Student: The target is a NUDIX domain-containing protein from Chloroflexota.

Target sequence: MEVAVKVRAVIVQNNQVLLVEFDDETGLHYNLPGGTVEVNEFLEDALVREVQEETKALVFIERLMLTHDYIPAISPDAYGETRILTLVYQCSLLPNSPTPAMPDYPDENQTAVRWIDVDKLHTVWLLPEIVDDIWAALR

Starting binder: ERVSDFVLEFADDLEIGLRLIPDPDGSLRVRISVGDDEEERPVTLDELDRLISGRRVVSLRSVRRR

Tutor: Every structure and outcome here is a computed prediction, untested by experiment.

Student: What does p.Leu28Gln do? This binder strand residue grazes target Thr67.

Tutor: The modelled interface deteriorates, and the candidate has no reliable placement on the target. So faint a contact hardly explains that; the leucine may support the binder's own fold.

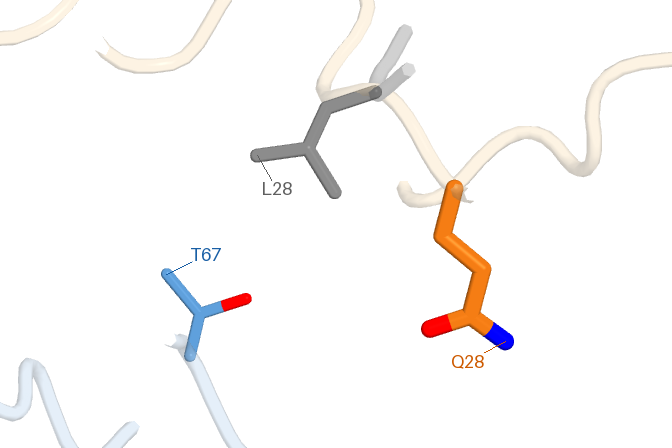
p.Leu28Gln overlaid on the earlier pose near Thr67, with the old side chain gray, the new one orange and target residues blue. The close-ups each come from a single predicted structure, whose polar contacts are dashed; only those that persist from model to model count as bonds in the text.

Student: And p.Val58Ile, where the strand valine brushes target Val39 and Asn40?

Tutor: The modelled interface deteriorates. Isoleucine makes the same light contacts, so they leave the result unexplained.

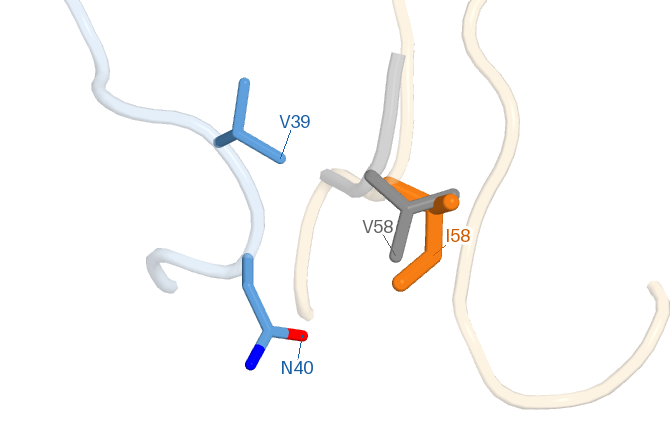
p.Val58Ile beside target Val39 and Asn40.

Student: What about p.Phe6Tyr with p.Leu48Tyr? Phe6, in the first strand, packs against target Val3, Asp69, Arg83 and Leu85, while helical Leu48 meets target Leu64.

Tutor: The modelled interface deteriorates sharply, leaving no dependable pose. Both changes may push hydroxyl groups into nonpolar packing, but their effects cannot be separated.

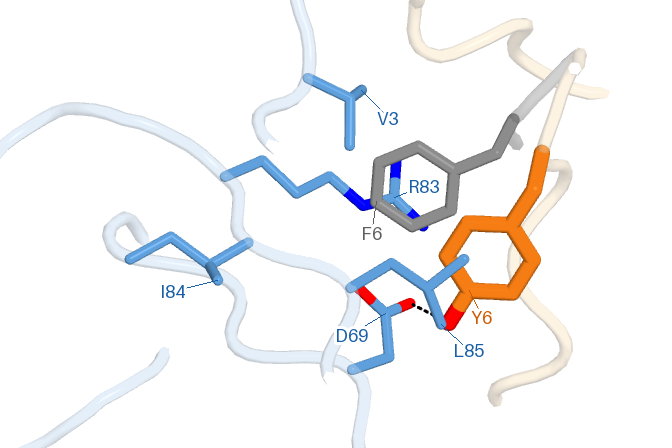
p.Phe6Tyr among target Val3, Asp69, Arg83, Ile84 and Leu85.

Student: Leu45, in the binder's helix, rests on target Leu64 and Leu66. How does p.Leu45Asp fare?

Tutor: There is a large deterioration in the modelled interface, and the placement becomes uncertain. A charge is probably costly against those leucines.

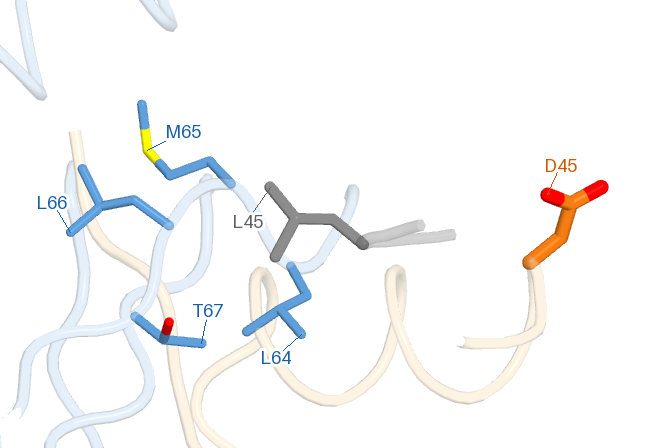
p.Leu45Asp overlaid on the earlier pose by target Leu64, Met65, Leu66 and Thr67.

Student: Take p.Asp49Ala with p.Val57Phe. Helical Asp49 touches target Leu64 and hydrogen-bonds to its backbone. Strand residue Val57 contacts target Val37 and Leu43, and pairs with the backbone of Asn40 and Glu41.

Tutor: The modelled interface deteriorates, with no trustworthy pose. Alanine cannot make that side-chain hydrogen bond, and phenylalanine may be too bulky; either could be responsible.

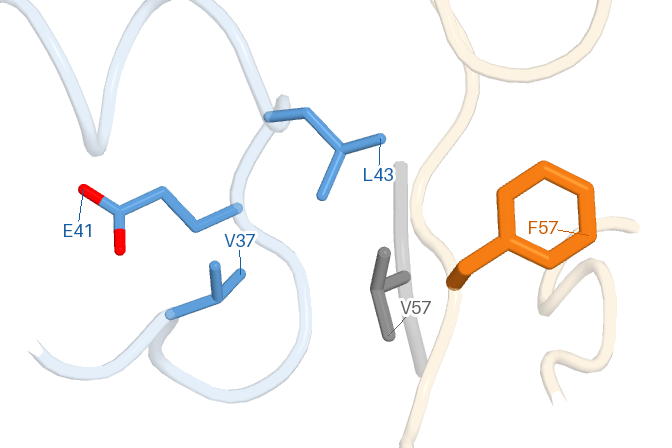
p.Val57Phe overlaid on the earlier pose near target Val37, Glu41 and Leu43.

Student: What of p.Arg55Asn, in a loop that skims target Glu41, Phe42 and Leu43?

Tutor: The modelled interface deteriorates greatly, and no pose is convincing. Such light contacts don't account for it, though arginine's charge might suit the acidic surroundings.

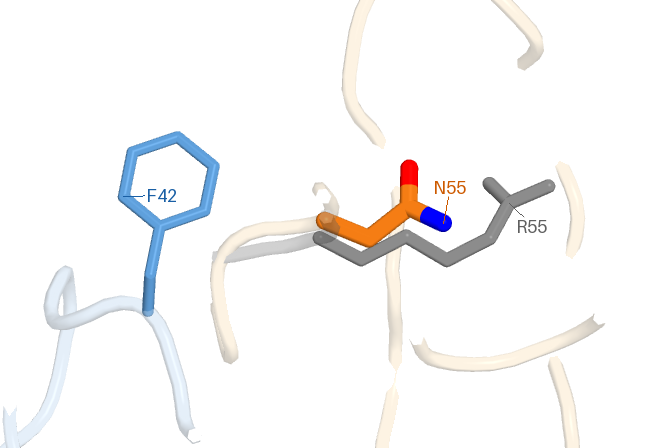
p.Arg55Asn near target Phe42.

Student: How about p.Val57Leu with p.Leu60Val? Val57 lies against target Val37 and Leu43, and Leu60, along the same strand, against Ala4 and Val5.

Tutor: The modelled interface improves greatly, making this candidate the current lead. Leu57 keeps the backbone pairing and target Val37, trading Leu43 for Val5. Val60 adds target Val3 to its position's contacts, although binder Leu45 leaves target Leu66. The redistributed bulk seems to fit this nonpolar patch better.

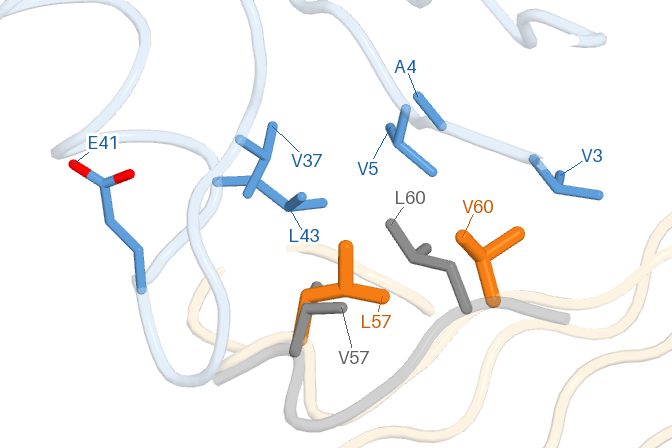
p.Val57Leu and p.Leu60Val with target Val3, Ala4, Val5, Val37, Glu41 and Leu43.

Student: In that lead, Leu45 sits on target Leu64. What happens with p.Leu45Trp?

Tutor: The modelled interface deteriorates markedly. Tryptophan spreads across target Leu64, Met65, Leu66 and Thr67, but binder Arg55 and Ser62 lose hydrogen bonds to target Leu43 and Arg83, and Phe6 leaves target Ile84. The large ring probably shifts the whole binder.

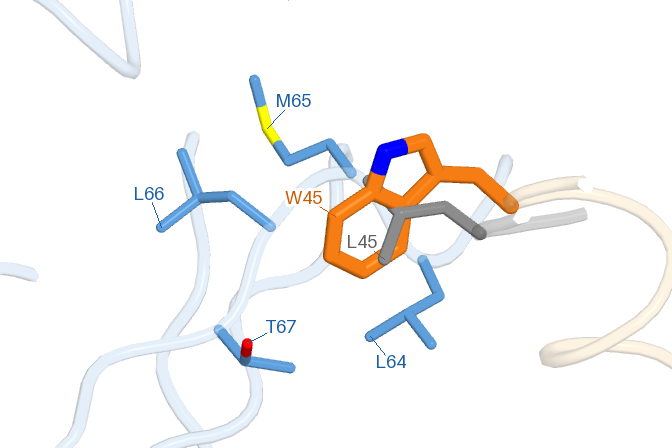
p.Leu45Trp against target Leu64, Met65, Leu66 and Thr67.

Student: And p.Phe10Tyr with p.Leu45Gln? Strand residue Phe10 contacts target Leu43, and Leu45 contacts Leu64.

Tutor: A steep deterioration of the modelled interface follows. Tyr10 has no stable partner, Gln45 meets target Met65 instead, and binder Phe6, Leu20 and Val60 each lose some packing. Added polarity plausibly hurts, but neither change is isolated.

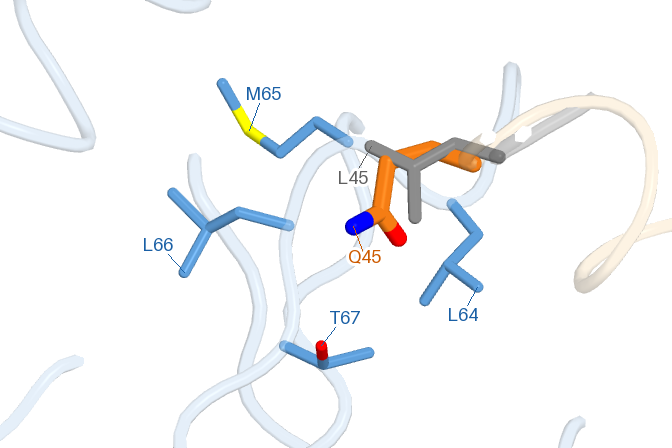
p.Leu45Gln near target Leu64, Met65, Leu66 and Thr67.

Student: What does p.Leu57Val do, given that Leu57 reaches target Val5 and Val37?

Tutor: The modelled interface deteriorates. Valine retains the backbone pairing but trades target Val5 for Leu43, and binder Val60 loses target Ala4. Leu57 therefore contributes to the current lead, probably through its longer reach.

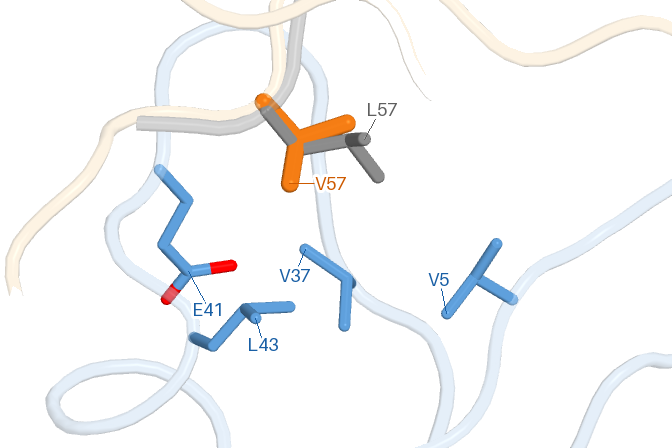
p.Leu57Val with target Val5, Val37, Glu41 and Leu43.

Student: Asp5, in the first strand, only grazes target Arg83 in this comparison. What about p.Asp5Tyr?

Tutor: The modelled interface is essentially unchanged, so Asp5 stays. Tyrosine also just brushes that arginine, suggesting the charge is dispensable.

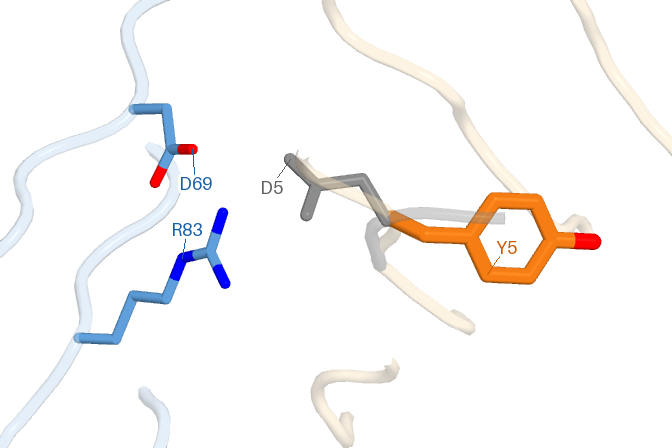
p.Asp5Tyr near target Asp69 and Arg83.

Student: And p.Leu18Tyr, where the second-strand leucine rests on target Leu85?

Tutor: The modelled interface deteriorates substantially. Tyrosine finds no lasting target contact, perhaps because its ring cannot fit there.

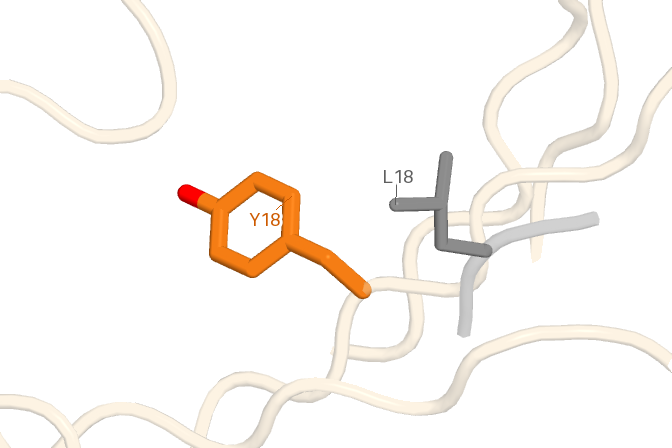
Close-up of p.Leu18Tyr, with the earlier binder overlaid on the new pose.

Student: Leu8, in the first strand, also leans on target Leu85. How does p.Leu8Glu turn out?

Tutor: Here the modelled interface deteriorates severely, without a reliable pose. Burying a carboxylate against leucine is a likely cause.

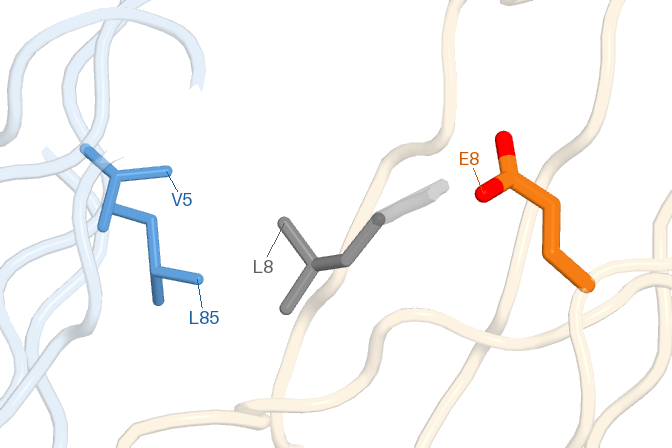
p.Leu8Glu overlaid on the earlier pose by target Val5 and Leu85.

Student: What about p.Leu8Phe with p.Arg55Phe? Leu8 contacts target Leu85, and Arg55 makes a backbone hydrogen bond with target Leu43.

Tutor: The modelled interface deteriorates strongly. Phe8 adds target Val5, and binder Ser4 gains a hydrogen bond to target Arg83, but Phe55 loses the backbone bond, merely skimming Phe42 and Leu43. Binder Ser53 releases target Glu44, binder Asp49 approaches that like charge, and Leu20 leaves target Asp69 and Leu85. The loop seems displaced, though either change could be responsible.

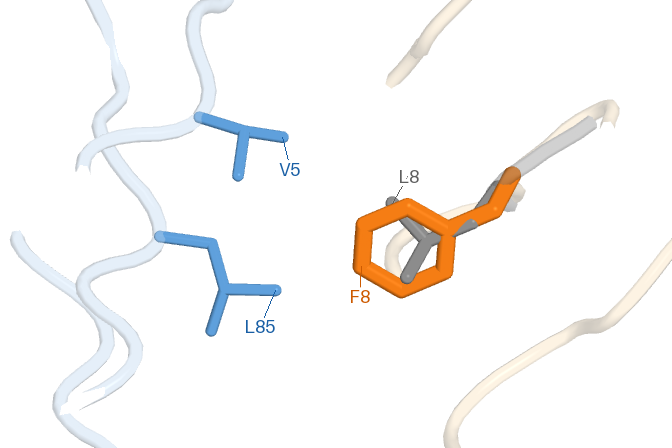
p.Leu8Phe beside target Val5 and Leu85.

Student: And p.Asp23Glu, at a loop position with no steady target contact?

Tutor: The modelled interface improves, and this becomes the current lead. Glutamate has no steady partner either, so the contacts offer no explanation.

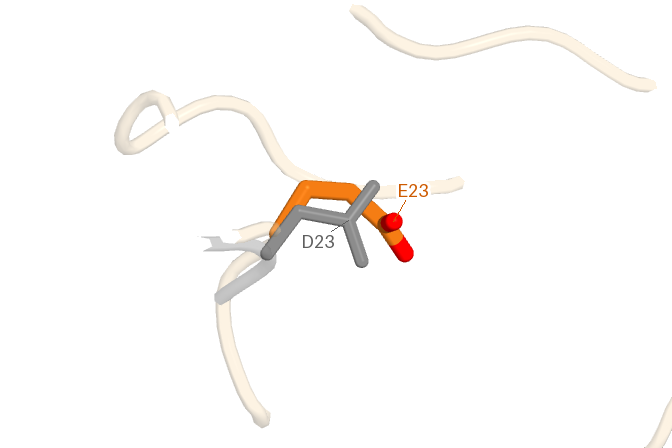
Close-up of p.Asp23Glu.

Student: Consider p.Leu57Ser with p.Val60Leu. Leu57 packs against target Val5 and Val37, and Val60 against Val3, Ala4 and Val5.

Tutor: The modelled interface deteriorates heavily, and the placement is unreliable. Serine probably leaves the nonpolar patch underfilled, but Leu60 may share the blame.

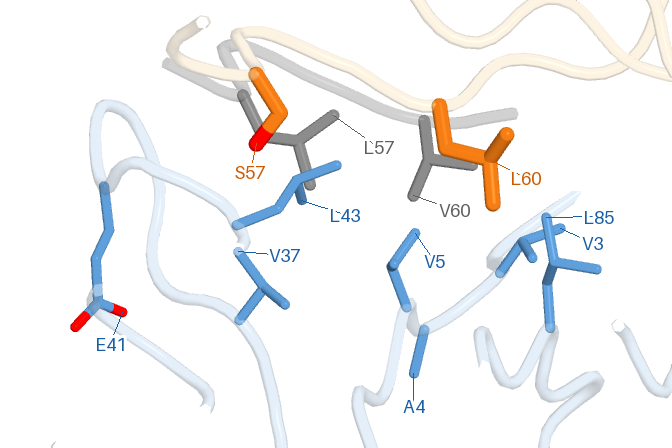
p.Leu57Ser and p.Val60Leu with target Val3, Ala4, Val5, Val37, Glu41, Leu43 and Leu85.

Student: What does p.Leu18Gly do? In the current lead, Leu18 only brushes target Leu85.

Tutor: The modelled interface improves, and the change is kept. Glycine makes no steady contact, but binder Val3 gains target Ile71, Ser4's backbone hydrogen-bonds to target Arg83, and Arg19 forms a salt bridge with target Asp69. Binder Asp5 loses both its salt bridge to target Arg83 and its repulsive approach to Asp69, while Phe6 leaves target Ile84. Given the tyrosine result, less bulk or more flexibility may let neighbouring residues settle.

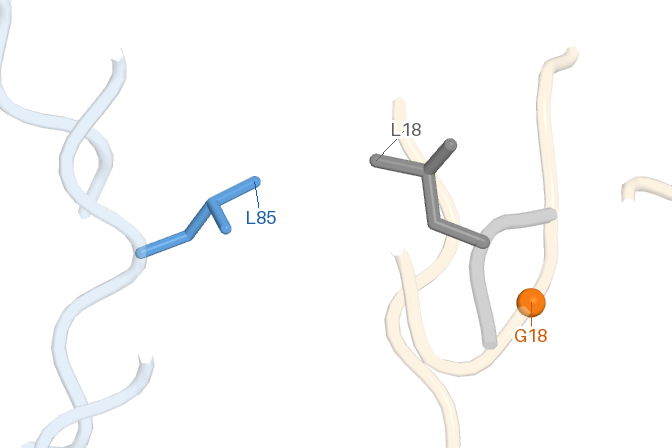
p.Leu18Gly near target Leu85.

Student: Which candidate is best overall?

Tutor: That one, carrying p.Leu18Gly, p.Asp23Glu, p.Val57Leu and p.Leu60Val. Its modelled interface is confidently placed and greatly improved over the start.

Final binder: ERVSDFVLEFADDLEIGGRLIPEPDGSLRVRISVGDDEEERPVTLDELDRLISGRRLVSVRSVRRR

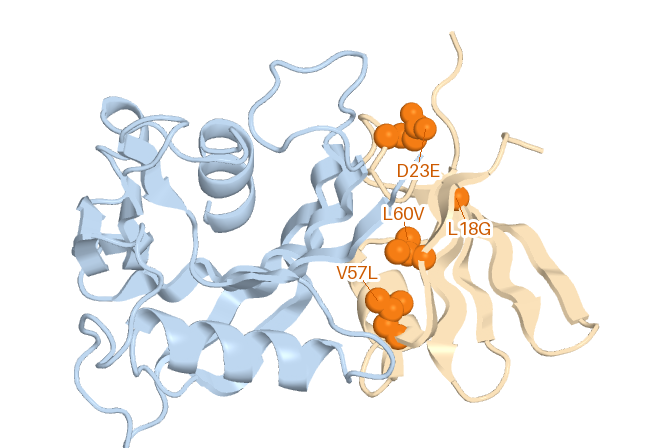
The final complex, with the target pale blue, the binder pale orange and side chains that differ from the start as orange spheres.

Student: So what does this target want from a binder?

Tutor: The predictions favor well-fitted nonpolar side chains: binder Leu57 and Val60 over target Val3, Ala4, Val5 and Val37; Phe6 and Leu8 on target Leu85; Phe10 and Ile52 on target Leu43; and Leu45 and Leu48 on target Leu64.

They also favor keeping the polar framework: binder residues 55 and 57 pairing with the backbone of target Leu43, Asn40 and Glu41, Asp49 bonding to target Leu64, Ser53 to target Glu44, and Arg19 to target Asp69. Glycine is preferred at binder position 18 and, for unclear reasons, Glu23, Leu28, Arg55 and Val58 over the alternatives tried.

They disfavor acidic residues at binder positions 8 and 45, large rings at 18 and 45, and extra local contacts that cost hydrogen bonds elsewhere.